# Tuning a helical minibinder against a Haemonchus lipid-binding protein

An arginine stands at the edge of a greasy patch on fatty-acid and retinol-binding protein 1 from Haemonchus, putting a positive charge beside a phenylalanine and a pair of isoleucines. That protein was our target, and the starting binder was an 84-residue miniprotein with four helices. All structures and binding outcomes here were computed, not measured.

Target sequence: MPKEAKNYLNSLSKTDKAAIMEIAKNFAKYRSEEEALAALKAKAPELGDRIEKYRQNIQTRIGALGPEAKKYANDLVAMARKIHVSIADGKKLTAADLKNSVQQEVDRYQGLSEQAKRELRMQFPIIHSFVKGKN

Starting binder: MDELDRLAASLFRILARMLRRDGQDDEEIRALLAAIGKELGPAGAIPALALARELKKRRRKAGAPPTPEDEELEEFEREFEDDD

Co-folded model of the target and the binder:
């Protein structure tokens, strides 16, 4: 496992690695993911642009969902923002708190209509494959 | 496969393992986080790293002993460090 990680990480430049680590180390300093991405782009413009494109692609795929599936996806985004804010504010965030938040979204996915699940499969097929295997 | 995609997947796997530090196997939660990491790709990599580091930091502040997941994160982080 560590050998595989070393192989693909060696493909990243030293500048890219340093920028990733600096933004991660200072994550509490940023009030939003957007602010953190802006800081990344200032240090590593090409890397920042690549990450921004992935983020925009995610937002476009969420925009293509019907109301029920879109609400679920936006609730996941809101959970991620809550986690970021908790880190920035120094609030207590334990592994148990994160586990509970994730478990709630797992349970909510199971209660979505078949139409919403199909829409999520179309836009987010890897998440759908997880749910399908569970039954 | 893009190196950034692999970075994100590795970080979400480490994060998912940290969620089971209570000795319980939360395979469903771990699988969901891994799936989220694969779907988000690089968009989630830095937040995942920052969160994993914060969880480790808070465990240490609380006096908890190091876990295999903490050691895995530290090994991962060494690949990002410059030689001194």
């Amino acid at each position: 496992m560590p050998k595989e990680a070393k192989n693909y990480l060696n493909s990243l430049s030293k500048t890219d690695k340093a920028a990733i680590m600096e933004i991660a180390k200072n994550f509490a300093k940023y009030r939003s993911e957007e602010e953190a991405l802006a800081a990344l782009k200032a240090k590593a413009p090409e890397l920042g642009d690549r990450i921004e494109k992935y983020r925009q692609n995610i937002q476009t795929r969420i925009g293509a969902l019907g109301p029920e599936a879109k609400k679920y996806a936006n609730d996941l985004v809101a959970m991620a923002r809550k986690i970021h804010v908790s880190i920035a504010d120094g609030k207590k965030l334990t592994a148990a708190d994160l586990k509970n938040s994730v478990q709630q979204e797992v349970d909510r996915y199971q209660g979505l209509s078949e139409q919403a699940k199909r829409e999520l499969r179309m836009q987010f097929p890897i998440i759908h494959s997880f749910v399908k295997g569970k039954n | 496969m893009d190196e950034l995609d692999r970075l994100a997947a590795s970080l979400f796997r480490i994060l998912a393992r940290m969620l089971r530090r209570d000795g319980q196997d939360d395979e469903e939660i771990r699988a969901l986080l891994a799936a989220i990491g694969k779907e988000l790709g690089p968009a989630g990599a830095i937040p995942a790293l920052a969160l994993a580091r914060e969880l480790k930091k808070r465990r240490r502040k609380a006096g908890a002993p190091p876990t295999p997941e903490d050691e895995e994160l530290e090994e991962f982080e060494r690949e990002f460090e410059d030689d001194d």

The arginine is the target's R61, and its neighbors are F124, I126 and I127. The binder's second helix lay against this patch, its third met the target's I20, A24 and F27, and its first and fourth reached toward the target's N-terminal helix. Each trial mutated the working design, meaning the best binder so far, and was compared with it.

## Trial 1: E28Q/I46A/L51E/R53L

E28Q/I46A/L51E/R53L gave what was likely a far poorer binder than the starting design. No reliable pose emerged, so only the old contacts can guide us. The binder's I46 had nestled among the target's I20, I23, A24 and L40, and its L51 had touched the target's I83 and I87. Shrinking one and charging the other plausibly spoiled hydrophobic packing, though the binder also gave up E28, which had paired with the target's K134.

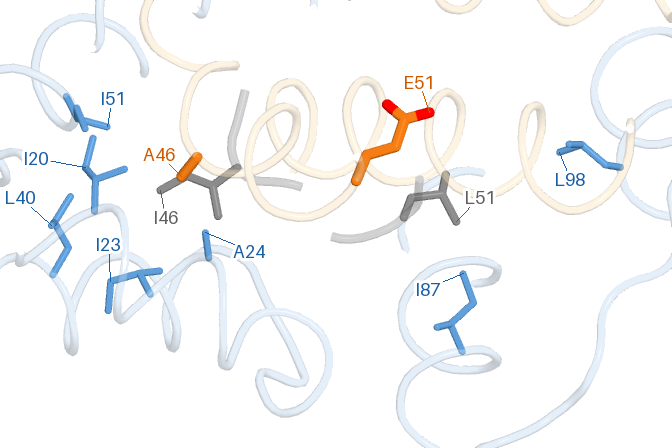
I46A and L51E near the target's I20, I23, A24, L40 and I87, with old side chains in gray, new ones in orange and target residues in blue. Each close-up shows one of several predicted models, with close polar atoms joined by dashes; the text counts only contacts that most of the models share.

## Trial 2: D26E/I29D/L40A/P47S

When D26E/I29D/L40A/P47S was modeled, the complex was strongly destabilized. The binder's D29 formed a salt bridge with the target's K99 but lost isoleucine's contact with V102. The new A40 and S47 only grazed the target's I58 and F27, respectively, and position 26 had no lasting contact either way. One ion pair apparently could not repay so much lost nonpolar contact.

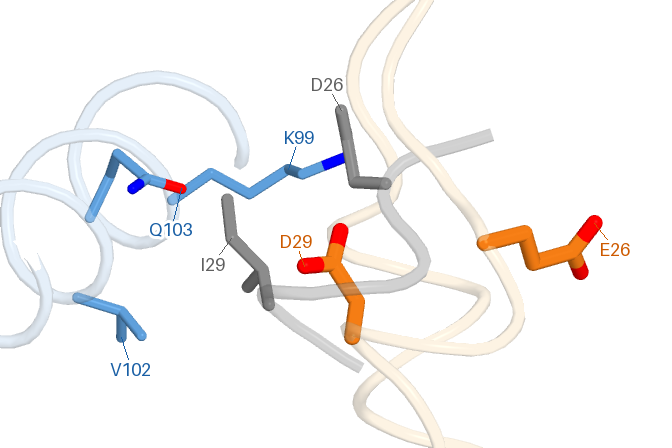
I29D and D26E beside the target's K99, V102 and Q103.

## Trial 3: I29V

The I29V variant was predicted to bind more strongly, and it became the working design. Valine, a carbon shorter than isoleucine, kept this helix 2 position against the target's V102 while trading K99 for Q103. The smaller branched side chain may have fitted more comfortably, but the contacts offered no clear reason for the gain.

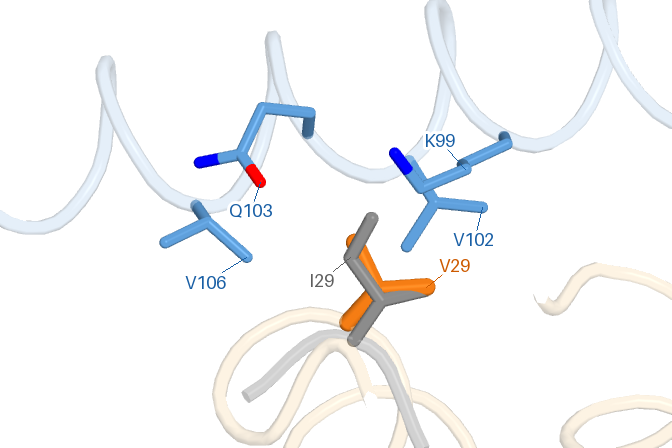
I29V with the target's K99, V102, Q103 and V106.

## Trial 4: S10F/A43V/R53E/E81R

Versus the working design, S10F/A43V/R53E/E81R was predicted to bind worse. The binder's V43 made fuller contact than alanine with the target's Y54, R55 and I58. However, F10 exchanged serine's hydrogen bond to the target's Y8 for contact with its M1 and P2. The target's K25 also lost the binder's R53 as a neighbor and faced a like charge at 81, where it had enjoyed a salt bridge. Those losses may have outweighed the added packing.

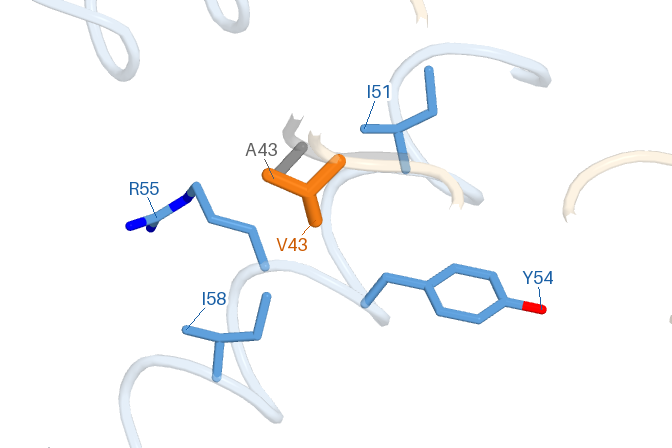
A43V among the target's I51, Y54, R55 and I58.

## Trial 5: E3Y/E27R/K38R/E77D

E3Y/E27R/K38R/E77D was likely a much poorer binder than the working design. Locally, little changed. The binder's Y3 kept the target's Y8 and added S11, R38 stayed against the target's I126, and position 27 remained off the interface. The shorter D77 nearly lost the target's M21, and the binder's D26 stopped pairing with the target's K99. These shifts did not readily account for so large a drop.

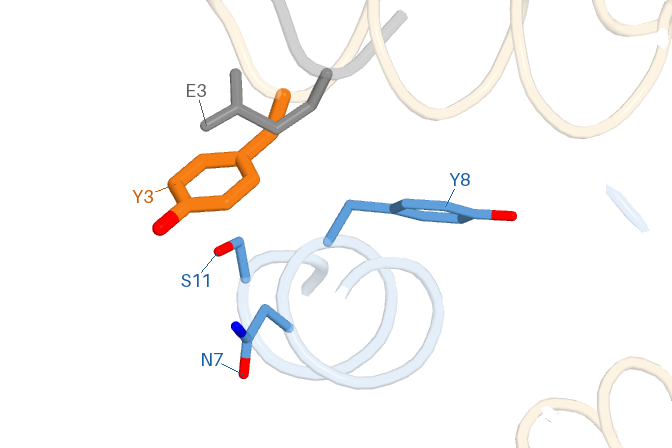
E3Y near the target's N7, Y8 and S11.

## Trial 6: L4W/E28N/K38D/E75W

Modeling L4W/E28N/K38D/E75W left the complex greatly destabilized. The binder's W4 kept the target's L47 but swapped L12 and R50 for I20, I51 and Y54, while W75 gave up a salt bridge to the target's K6. On helix 2, N28 lost a hydrogen bond to the target's Q110, and D38 scarcely reached I126. The bulky rings found new neighbors, but evidently the combination cost more than it gained.

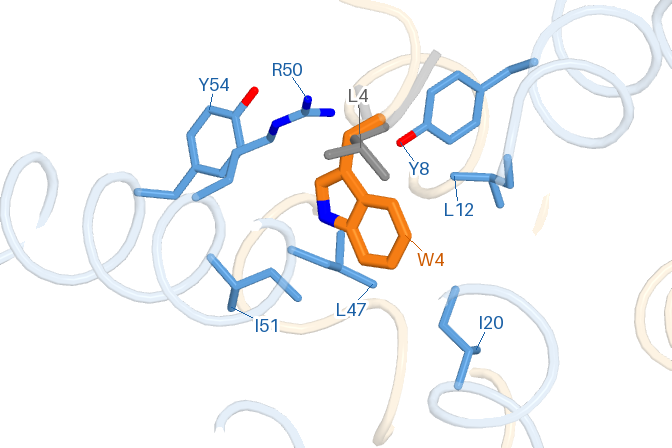
L4W with the target's L12, I20, L47, R50, I51 and Y54.

## Trial 7: R6G/E27A/A35K/L55A

The R6G/E27A/A35K/L55A variant was expected to show far weaker binding. The binder's G6 lost arginine's packing and backbone hydrogen bond with the target's Y8, and glycine also tends to loosen helices. A55 no longer reached the target's L98, and position 27 again touched nothing consistently. K35 gained the target's F130 and a hydrogen bond to S129 but left I127, perhaps because a long, charged side chain suits that greasy patch poorly.

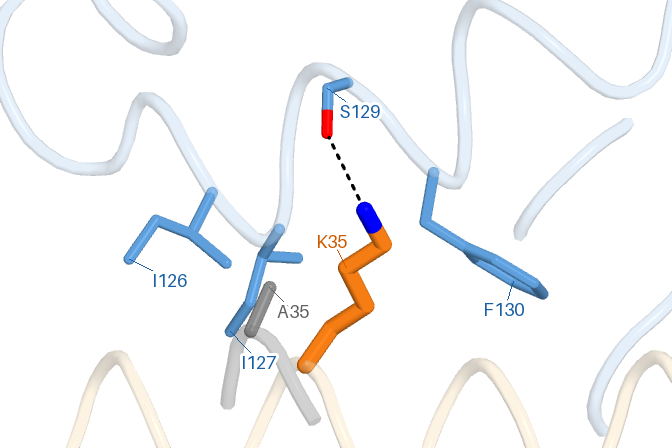
A35K beside the target's I126, I127, S129 and F130.

## Trial 8: E39D

Against the working design, E39D was computed to bind worse. The binder's E39 had formed a salt bridge with the target's R61, nestled against F124, I126 and I127, and accepted a hydrogen bond from the I126 backbone. Aspartate kept the packing and backbone bonding to that patch, but held R61 only through a backbone hydrogen bond. The charge was unchanged, so glutamate's extra reach probably mattered.

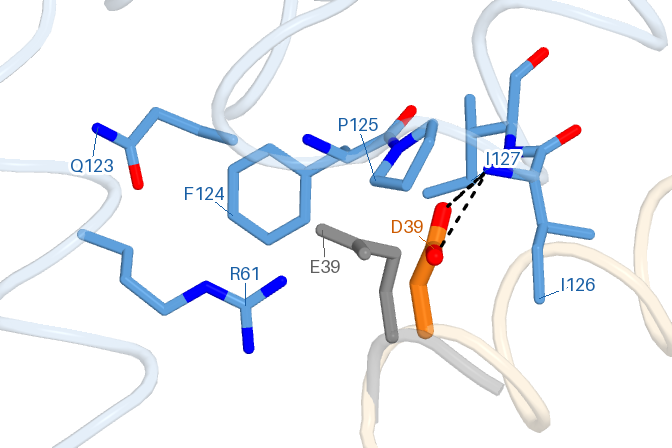
E39D with the target's R61, F124, I126 and I127.

## Trial 9: E28I/A31E/R58Q/F80L

E28I/A31E/R58Q/F80L yielded a likely better binder and became the working design, with V29 retained. On helix 2, I28 left the target's V106 and Q110 for V102, F130 and K134, while E31 kept F130 and added a salt bridge to K134. The binder's Q58 preserved a hydrogen bond to the target's K91 backbone, and L80 held the target's L9, K17 and M21, though not I20. A hydrophobe by F130 and an acid by K134 made chemical sense, but no single mutation could be credited.

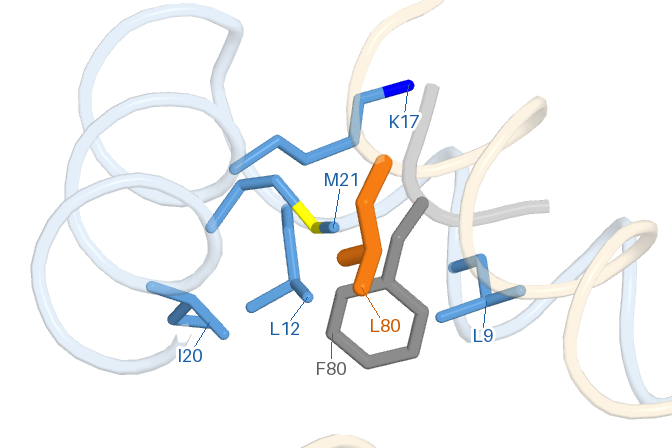
F80L among the target's L9, L12, K17, I20 and M21.

## Trial 10: D22Q

When D22Q was modeled, the complex was destabilized. The aspartate, in the binder's first helix, had no persistent target contact, and glutamine only brushed the target's L93 and A95. Farther along that helix, the binder's E3 lost its salt bridge to the target's R50 while D2 gained one. The local contacts did not explain the decline.

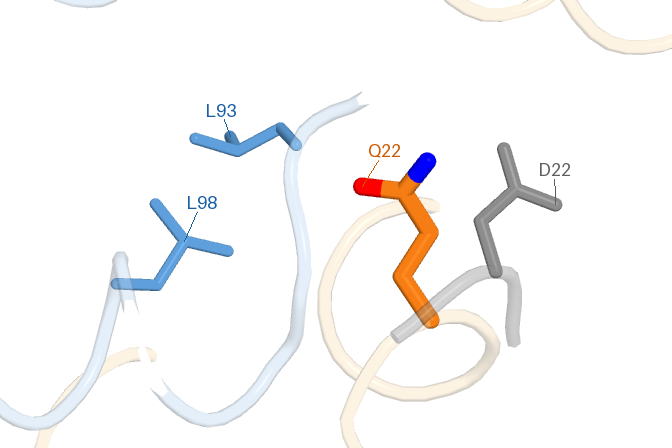
D22Q near the target's L93 and L98.

## Trial 11: L80D

The L80D variant was predicted to bind more weakly. Leucine on helix 4 had lain against the target's L9, K17 and M21, whereas aspartate made no lasting contact, even with that lysine nearby. The binder's R6 and S10 also lost their hydrogen bonds to the target's Y8. This surface seemed to prefer nonpolar bulk, which the earlier phenylalanine had also supplied.

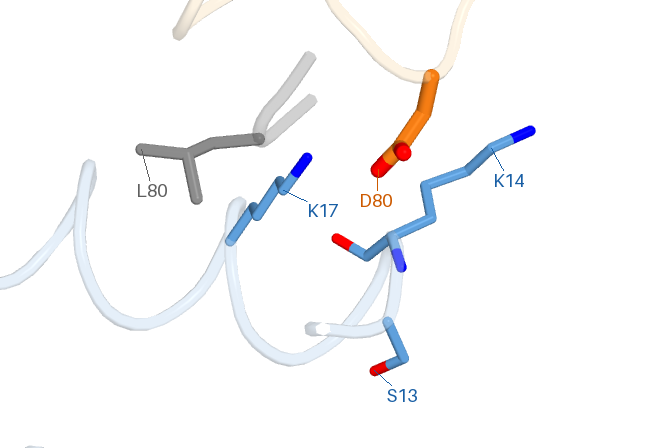
L80D near the target's S13, K14 and K17, with the old binder overlaid on the new pose.

## Trial 12: E31M

Compared with the working design, E31M was predicted to bind far worse. Methionine still touched the target's F130 but could not form glutamate's salt bridge with K134, and the binder's hydrogen bonds to the target's Y8 disappeared too. The charge pair probably helped in this design. Still, earlier working designs had managed with alanine here, so its loss may not be the whole story.

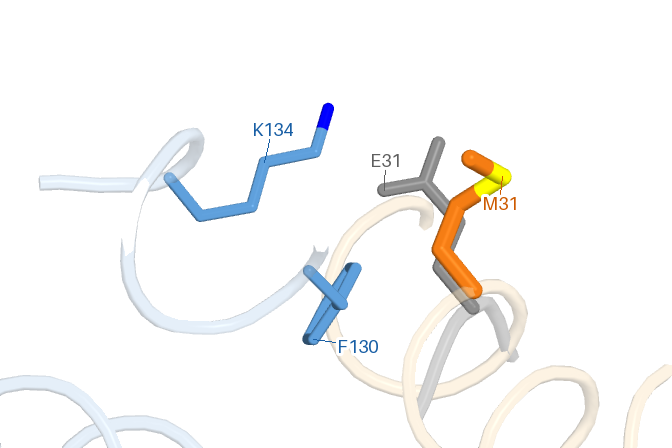
E31M beside the target's F130 and K134.

## Trial 13: I46W

I46W made for a likely much poorer binder. From helix 3, isoleucine had fitted among the target's I20, I23, A24, F27 and L40. Tryptophan, despite its size, retained only I23 and L40, and the binder's first helix lost contacts as well. The rigid double ring was probably the wrong shape for a niche that suited a compact, branched side chain.

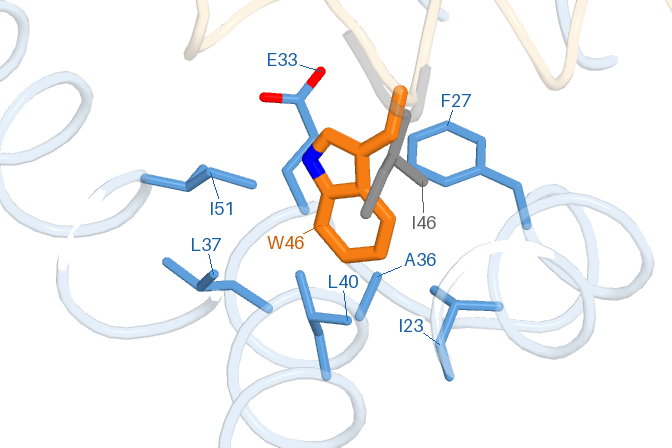
I46W with the target's I23, F27, L37 and L40.

## Trial 14: E39Y

With E39Y modeled in, the complex was strongly destabilized. The pose shifted, and tyrosine lodged among the target's I62, A73, L76, V77, F124 and I127. Gone were the salt bridge to the target's R61 and the hydrogen bonds to the I126 and I127 backbone. New hydrophobic neighbors apparently could not replace those polar anchors.

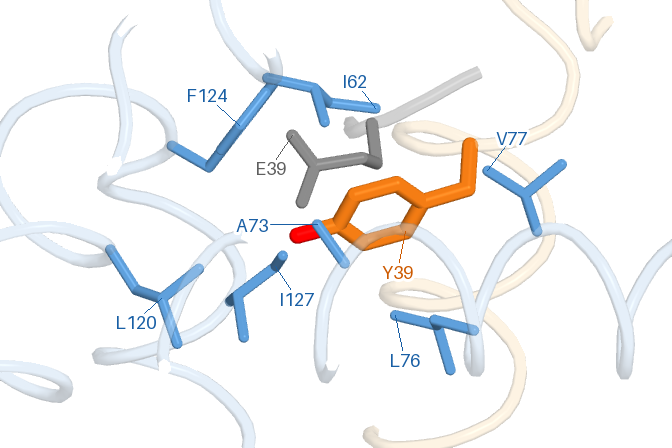
E39Y among the target's I62, A73, L76, V77, F124 and I127, with the old binder overlaid on the new pose.

## Trial 15: E39L

The E39L variant was expected to show much weaker binding. Leucine touched the target's V77 and F124, but had no way to pair with R61 or accept hydrogen bonds through its side chain. Together with aspartate and tyrosine, it suggested that the binder's position 39 needed both a carboxylate and enough length to place it.

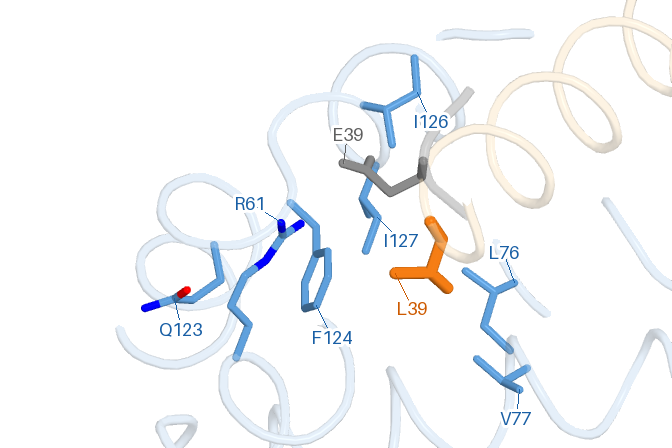
E39L near the target's R61, V77, F124, I126 and I127.

## Trial 16: L4V/A35M/L40F/F76A

Versus the working design, L4V/A35M/L40F/F76A was computed to bind far worse. On helix 2, the binder's M35 added the target's F130 and its F40 added F124. Meanwhile, V4 lost the target's R50 and hardly met L47, and A76 lost the target's M1 and only skimmed L9. Crowding in the middle or thinner packing at the ends could each have been responsible.

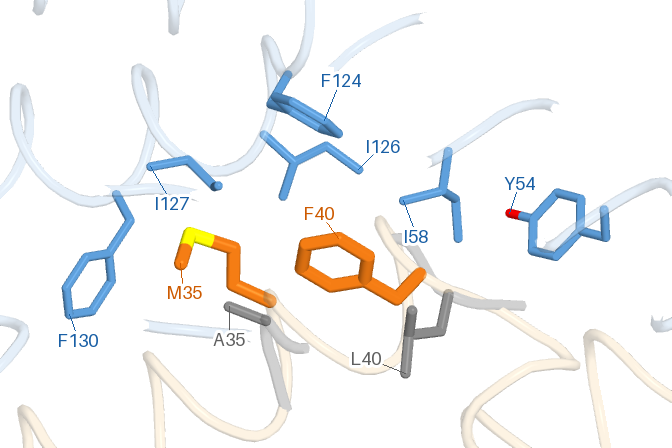
A35M and L40F with the target's I58, F124, I126, I127 and F130.

## Trial 17: R6H/A35G/E39D/L80Q

R6H/A35G/E39D/L80Q was likely a far poorer binder than the working design. The binder's H6 lost arginine's hold on the target's E4 and Y8, G35 made only glancing contact with the target's I126 and I127, and Q80 let go of the target's L9. D39 again lacked the salt bridge to the target's R61. That mutation had been unfavorable alone in an earlier design, and the others may have compounded it.

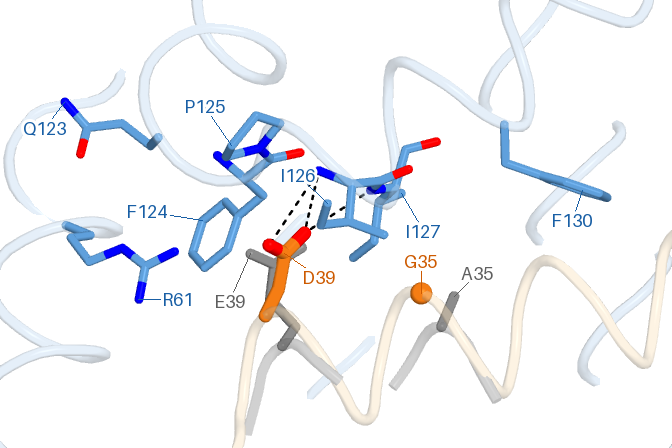
E39D and A35G beside the target's R61, F124, I126 and I127.

## Trial 18: E54L

When E54L was modeled, the stability of the complex was essentially unaffected, so the working design kept its glutamate. Leucine on helix 3 maintained contact with the target's I87 and A88 and added H84. Glutamate had formed no salt bridge with the target, so its carbon chain may already have done much the same job.

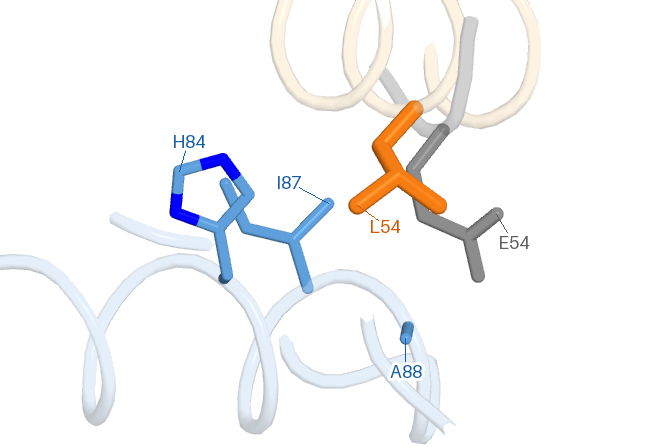
E54L against the target's H84, I87 and A88.

## What this target wants

The best design came from trial 9 and carried E28I/I29V/A31E/R58Q/F80L. It was predicted to bind better than the starting design, with a confidently modeled interface.

Final binder: MDELDRLAASLFRILARMLRRDGQDDEIVRELLAAIGKELGPAGAIPALALARELKKQRRKAGAPPTPEDEELEEFERELEDDD

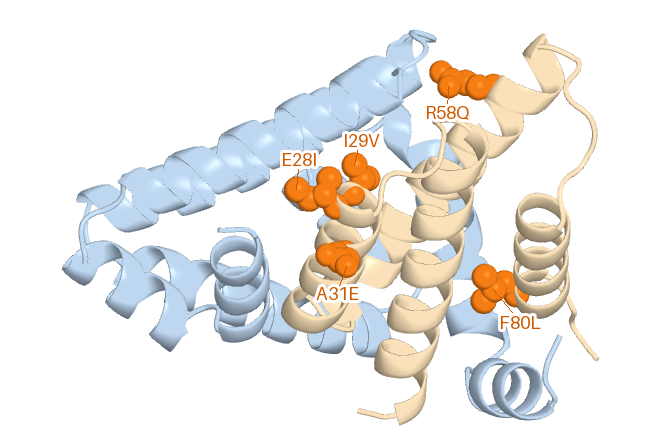
The final complex, with the target in pale blue, the binder in pale orange and side chains that differ from the start as orange spheres.

The predictions favored glutamate at binder position 39, where it paired with the target's R61 and hydrogen bonded to the backbone of I126 and I127. They also favored glutamate over methionine at 31, beside the target's K134. Around these acids, they preferred moderately sized hydrophobes: valine at 29, isoleucine at 46 in the target's I20/I23/F27 niche, and leucine over aspartate at 80 against the target's L9 and M21. Position 54 accepted either glutamate or leucine.

Evidence from combined mutations was less certain, but supported isoleucine at binder position 28, alanine at 35, leucine at 4 and 40, and arginine at 6. By these predictions, a binder should avoid shortening or neutralizing the acid at 39, forcing a large ring into 46, and putting short acids where nonpolar side chains meet the target.